# Designing a minibinder against a lettuce DNA helicase

The target is an ATP-dependent DNA helicase from Lactuca, possibly just one domain of the protein. The site combines a strand available for backbone pairing, a helix rich in charged side chains, and a largely hydrophobic loop.

Target sequence: MSDNIDDFDLPKINENVNLEYGVFLEVQEECSVVIEPEHLQAQAFLNLEQKFTYNEIMRHVNNDIPGVFFIDGPGGTRNTFLYKALLANIRSCGHIALATASSGVVANNMPGGRTAHSRFKLPINLKNNSVCKISRQSGITQLLWTAKVIIWDKASMAKRHALEAVVRTMKDITGVMLPFGGKIMVLGGDFKQVLLIVRHGTRAQSVNSSI

Starting binder, 71 residues: GSVTIERQEGGRTLEAFAEPLNDDDDSVVLVLVWDKEDDELLAMVIIEDPSLSVEELANDGIDDYLEVARQ

The two are predicted to dock like this:
């Protein structure tokens, strides 16, 4: 199965090589996602912990600060309000926020939702060194580069090599020396407690900070 | 290149995926530490240490995780 449908649609881009006439179809499609008014009000359904998380993510969005956020929640239904509120408010500011999920059923619960395989062009048989099948000149590359936030619900259900492939691919797309190429990533699912550790220098230099 | 290693720690198999963040410079490495049996992400470790190879840093990422997790 060829995944070059996006390349097939690029004739409009070739009409005038140096005119970025009509943004890539994938970007146009994201800009046309309808913002539901009730999702702008979904903040009212967030508990205190979720509201704190919402505010921290929005602070990163508003200040262009990279960040990886792990959203932990049993069952996940109240996290749907968090994702809907984020998507609606970020999109209402004119930014691209990508709704992604590990399954089609979960993806359909978010406006504009896509599976991770479709969003990142993940290969079917993922292995240790798998890379996403994304051409540098594709509309998907432009979409991922342009996105302000990527929400990936049920990311904890993804195969480990899928997460690794996305980390590698986003770094390659953006060229930024940070996890996921410095994108603001919101990863949902049944994550227990993911430790975030940064170490500069040898382990001997970091030993004093462990008490 | 990226490196993947395994280490037995107690009754668990830990797996570390180490990816250099620069193309030709291994001085900054991202290490993802997994519980292999549970397929669970345990830690995301960023290490800046130009004195070590990527494989050595993958092992260091596991050690960094274990040190923090024991607290």
């Amino acid at each position: 199965m060829s995944d070059n449908i996006d390349d097939f649609d690029l004739p409009k881009i070739n009409e005038n090589v140096n005119l970025e006439y009509g943004v890539f179809l994938e970007v146009q499609e994201e800009c046309s996602v309808v913002i539901e008014p009730e999702h702008l009000q979904a903040q009212a359904f967030l508990n205190l912990e979720q509201k704190f998380t919402y505010n921290e993510i929005m602070r990163h969005v508003n200040n262009d600060i990279p960040g990886v956020f792990f959203i932990d929640g049993p069952g996940g239904t109240r996290n749907t309000f968090l994702y809907k509120a984020l998507l609606a408010n970020i999109r209402s500011c004119g930014h691209i926020a990508l709704a992604t999920a590990s399954s089609g059923v979960v993806a359909n619960n978010m406006p504009g939702g896509r599976t991770a395989h479709s969003r990142f062009k993940l290969p079917i048989n993922l292995k240790n060194n798998s890379v996403c099948k994304i051409s540098r000149q594709s509309g998907i590359t432009q979409l991922l580069w342009t996105a302000k936030v990527i929400i990936w619900d049920k990311a904890s259900m993804a195969k480990r090599h899928a997460l690794e492939a996305v980390v590698r691919t986003m770094k390659d797309i953006t060229g930024v020396m940070l996890p996921f190429g410095g994108k603001i990533m919101v990863l949902g699912g049944d994550f227990k407690q993911v430790l975030l550790i940064v170490r500069h220098g040898t382990r001997a230099q970091s030993v004093n900070s462990s008490i | 290149g990226s490196v993947t290693i395994e280490r037995q720690e107690g009754g668990r198999t830990l797996e570390a995926f180490a990816e250099p963040l620069n193309d030709d410079d291994d001085s900054v490495v991202l290490v993802l530490v997994w519980d292999k049996e549970d397929d669970e992400l345990l830690a995301m470790v960023i290490i800046e240490d130009p004195s070590l190879s990527v494989e050595e840093l993958a092992n260091d990422g596991i050690d960094d995780y274990l040190e923090v997790a024991r607290q």

All structures and binding outcomes here are computed, and none is measured in an experiment.

The binder's fourth strand pairs with the target's backbone from L195 to G201. Its second and third strands face the target helix bearing R160, E164, R168 and K171, along with the loop around M177. The binder's helix lies against target L195, I197, R199 and R203. Each variant is built on, and compared with, the best design so far, called the parent. Substitutions always refer to the binder.

## The paired strand and its flanks

Predicted affinity after E19D, M44Q and L57K stands far below that of the parent. In the parent, binder E19 forms salt bridges with target R168 and K171, binder M44 rests against target P179 and L196, and binder L57 only grazes target R199. Burying a polar glutamine among hydrophobic residues could be costly, as could shortening the acid. The variant cannot be placed reliably on the target, so the cause stays open.

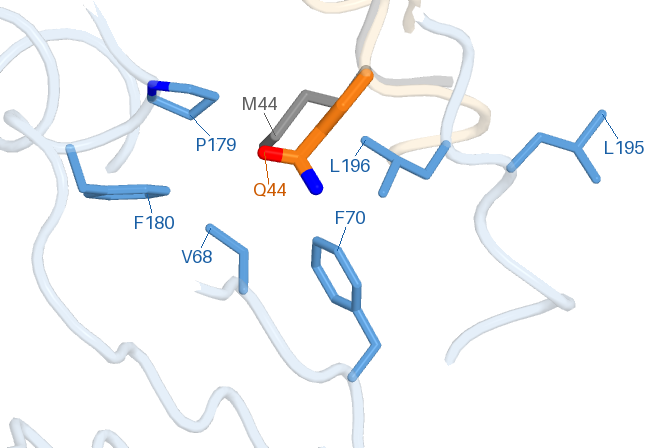
M44Q near target F70, P179, F180 and L196, with the old side chain gray, the new one orange and target residues blue. Here and below, any dashes link polar atoms that lie close in one sampled model; some don't hold up in repeat predictions, and the text doesn't count them.

For A43F, L57Y and D63A, the predicted verdict is much worse. The small A43, on the binder's fourth strand, touches target L195, while D63 on its helix touches target R203. Two new aromatic rings may crowd the region where strand and helix meet the target, but there is no dependable complex to inspect.

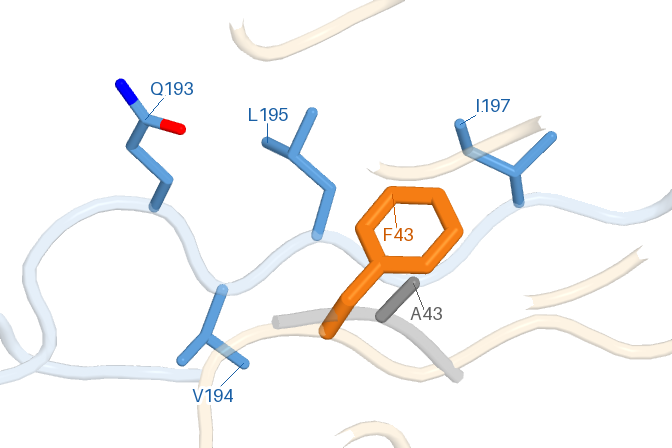
A43F beside target V194, L195 and I197.

Where E15D and L57K are made, modelled affinity climbs. On the second strand, the shorter D15 keeps the salt bridge to target R160 and now also lies against that arginine. Binder K57 makes no lasting target contact, although nearby D60 shifts its packing from target R203 to R199. A snugger charge pair may explain the gain, but neither substitution is tried alone. Both enter the new parent.

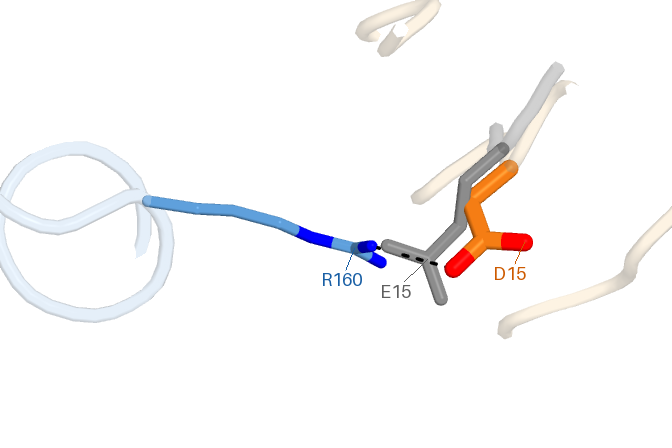
E15D beside target R160.

If N22D, M44Q and I46F are tested together, they should come out far behind the parent. In this parent, loop residue N22 touches target M177, I46 touches target P179, and M44 sits among target F70, P179, F180 and L196. No trustworthy binding mode emerges for the variant. M44Q has now appeared in two heavy losses, which suggests that this pocket prefers a nonpolar occupant.

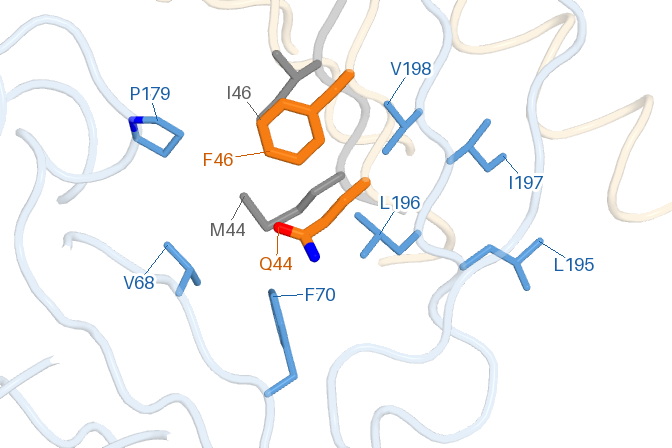
M44Q and I46F near target F70, P179, L196 and V198.

L41A, D60E and D64Q are expected to weaken binding greatly. L41, on the binder's fourth strand, covers target F70 and V194, and both helix aspartates form salt bridges with target R199. The variant's position is uncertain, but chemistry offers possible causes: alanine covers less hydrophobic surface, glutamate moves one charge outward, and glutamine removes the other.

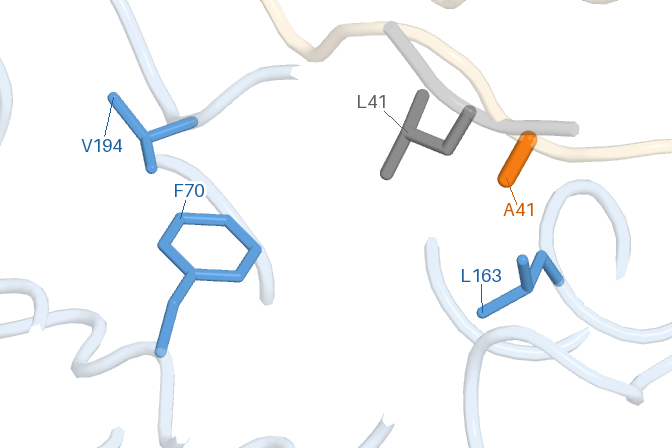
L41A near target F70, L163 and V194.

## The face toward the target helix

With E19R and D49E, computed affinity falls far below the parent's. Binder E19 lies along target R168 and pairs with K171, whereas D49, in a binder loop, hardly reaches target G201. An arginine facing two positive side chains could be repelled, though no reliable structure is available to support this inference.

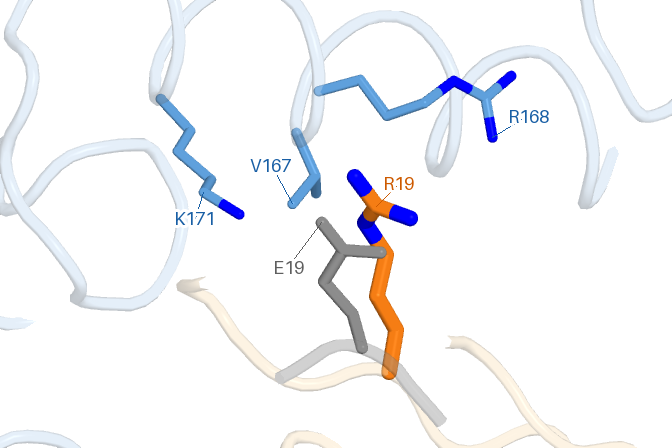
E19R beside target V167, R168 and K171.

The short summary of the prediction for F17H and A43F is far worse. Binder F17 lies across target E164 and R168. Histidine keeps the former contact and hydrogen-bonds to the latter, while F43 reaches target I197 as well as L195. However, binder L42 loses its backbone hydrogen bond to target L195, and binder E19 its salt bridge to target K171. Bulk at position 43 may gain side-chain contact at the expense of strand pairing.

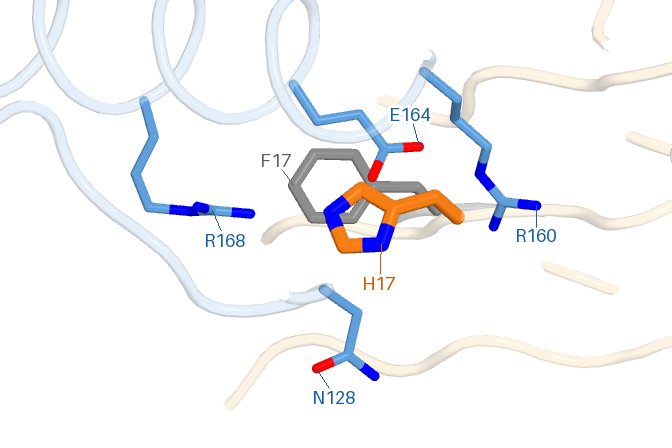
F17H among target N128, R160, E164 and R168.

When E19M and L21Y are introduced, predicted affinity drops steeply, and the binder finds no convincing placement. Methionine cannot reproduce the salt bridge from E19 to target K171. Tyrosine puts a larger, partly polar ring where L21, on the second strand, meets target M177 and L178. Either change could contribute.

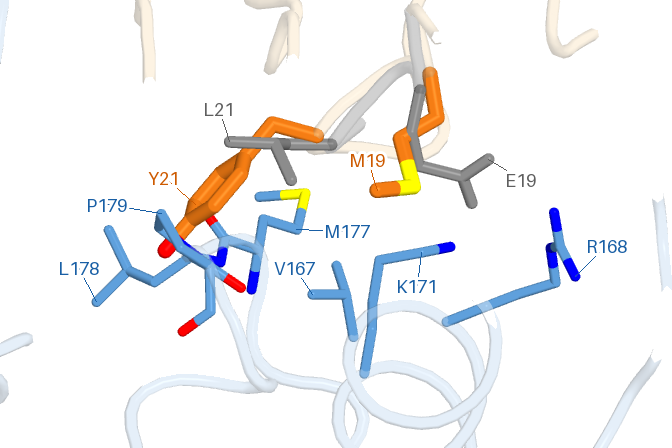
L21Y and E19M laid onto the parent's pose, near target R168, K171, M177 and L178.

## The target strand and the neighbouring loop

A variant with L42I and A43L is predicted to finish far behind the parent. I42 retains the backbone hydrogen bond to target L195, and L43 extends the alanine's packing from target L195 to I197. Farther along the strand, binder E48 loses its backbone bonds to target R199 and G201. Again a larger residue at 43 accompanies poorer pairing, perhaps because it pushes the strands apart.

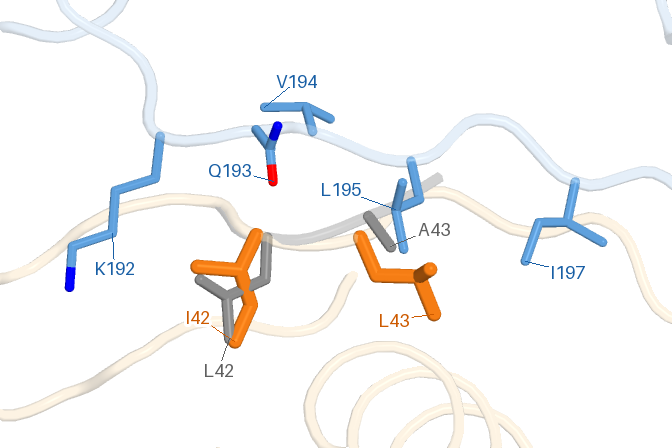
L42I and A43L along target K192, V194, L195 and I197.

L21W and D64E are expected to leave binding about as it is. Tryptophan gives up target L178, spreads over K171, G175, V176 and M177, and adds a backbone hydrogen bond with K171. E64 keeps the salt bridge to target R199 and trades packing against A204 for I197 and R199. Other contacts come and go, with binder F17, for example, leaving target R168, so gains and losses may cancel. Neither substitution is kept.

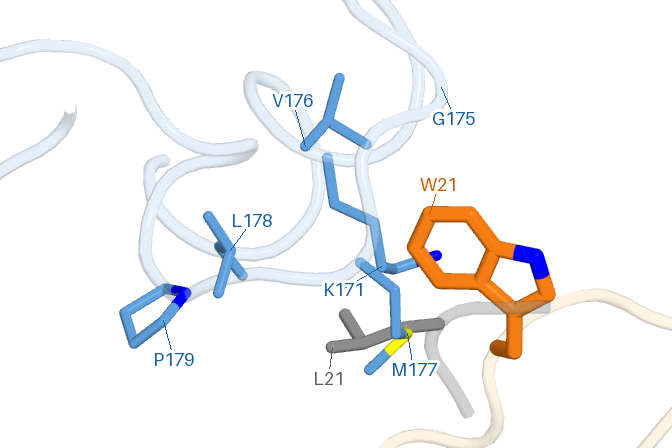
L21W near target K171, G175, V176 and M177.

Modelled affinity after E19Q and A43L lies far beneath the parent's. The neutral Q19 only brushes target R168 and K171, and the salt bridge is gone. L43 again reaches target I197, while binder V68 loses its own contact with that residue. Both the missing charge and crowding are plausible causes.

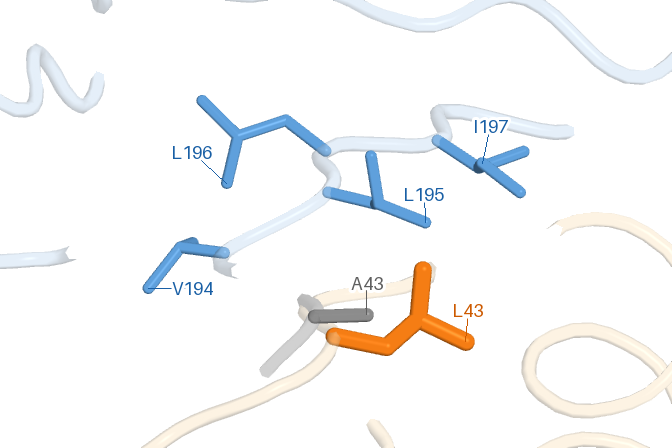
A43L beside target V194, L195, L196 and I197.

E19R, E48T and D60S add up to a much worse prediction, with no credible bound arrangement. In the parent, E48 bonds to the backbone of target R199 and G201 and also hydrogen-bonds to H200, while D60 pairs with target R199. Removing three acids and adding an arginine probably makes a poor match for this positively charged surface.

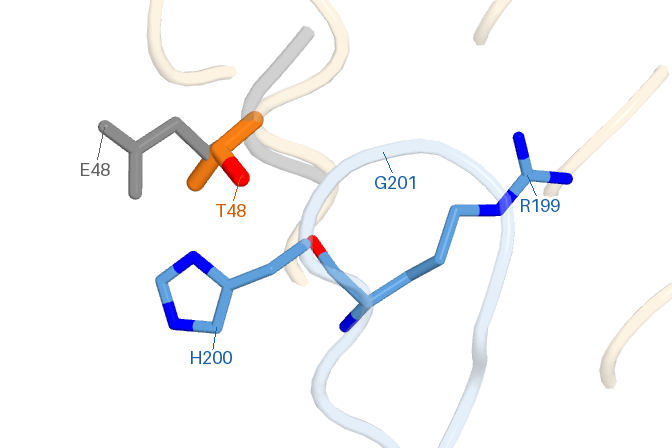
E48T laid onto the parent's pose, beside target R199, H200 and G201.

## The binder's sheet against the helix and loop

With E19F, L21M and L52F in place, computed affinity falls sharply. F19 cannot form the parent's salt bridge to target K171. M21 keeps a hydrophobic side chain where leucine meets target M177 and L178, and binder loop residue L52 has only a glancing contact with target R199 to lose. The lost acid is a reasonable suspect, but the variant's contacts cannot be established.

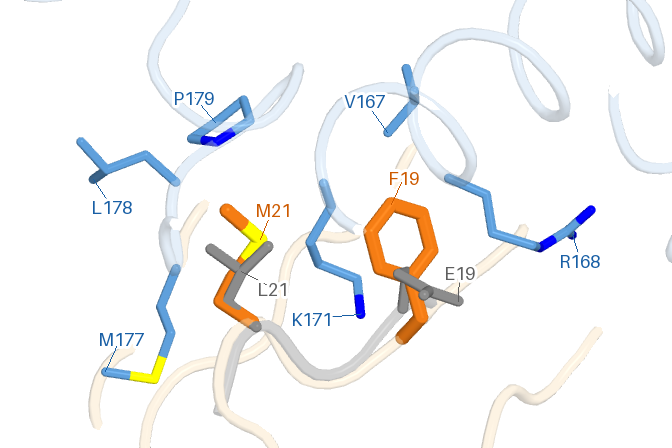
L21M and E19F laid onto the parent's pose, near target R168, K171, M177 and L178.

If tested, F17T with E40N should come out ahead of the parent. Threonine replaces the ring's packing across target E164 and R168 with hydrogen bonds to R160 and E164, while still resting against E164. A small hydroxyl-bearing residue may suit this charged patch better than a ring does. On the fourth strand, N40 largely gives up the contact with target K192. Binder E19 now pairs with target R168 in place of K171. Both substitutions are carried forward, their separate effects unknown.

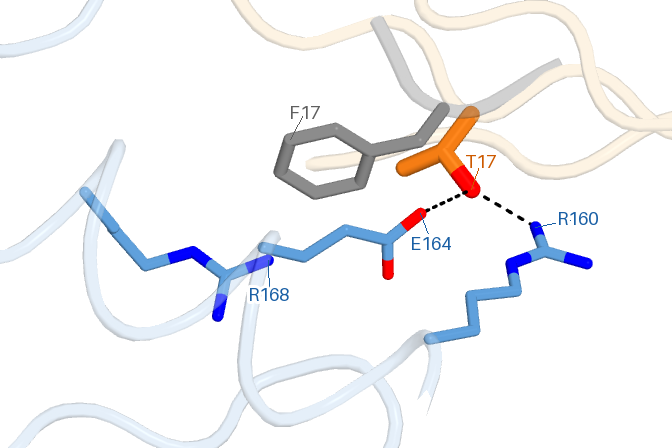
F17T among target R160, E164 and R168.

E19D, L21F and I46R are expected to improve binding. D19 preserves the packing and salt bridge with target R168. F21 exchanges target L178 for G175, stays against M177 and gains a backbone hydrogen bond with K171. R46 loses the isoleucine's contact with target P179 but hydrogen-bonds to the backbone of M177, keeping its strand pairing with I197 and R199. Together, positions 21 and 46 may hold the target loop more securely, though neither is isolated. All three substitutions are kept.

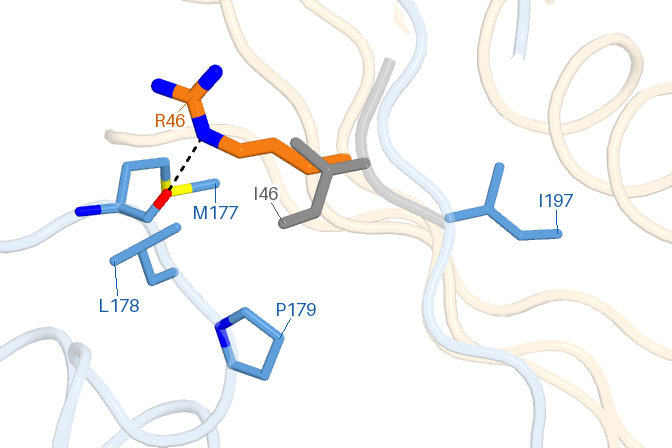
I46R near target M177, L178, P179 and I197.

## The interface as a whole

The best design carries E15D, F17T, E19D, L21F, E40N, I46R and L57K, and its predicted binding is far better than that of the start.

Final sequence: GSVTIERQEGGRTLDATADPFNDDDDSVVLVLVWDKEDDNLLAMVRIEDPSLSVEEKANDGIDDYLEVARQ

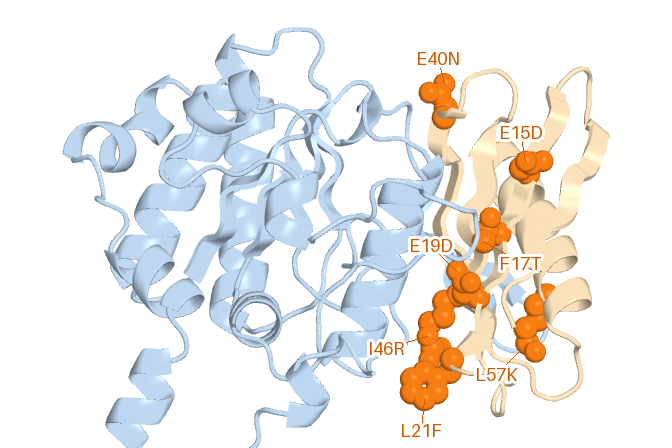
The final complex, with the target pale blue, the binder pale orange and side chains that differ from the start as orange spheres.

The predictions favor a binder strand whose positions 42, 44 and 46 pair with the backbone of target L195, I197 and R199. Hydrophobic residues support this pairing: binder L41 against target F70 and V194, and binder M44 among target V167, P179, F180 and L196.

Around that core, they favor complementary charge and hydrogen bonding. Acids at binder positions 15 and 19 meet target R160 and R168, and those at 60 and 64 meet target R199. Binder T17 and W34 both engage target R160 and E164. At the target loop, phenylalanine at 21 with arginine at 46 is the favored combination, although an aromatic residue at 21 does not guarantee a gain.

The predictions argue against enlarging binder A43, putting glutamine at 44, or removing the negative charge at 19. Each comes only alongside other substitutions, so individual blame is an inference, but every variant containing one of them is predicted to bind far worse.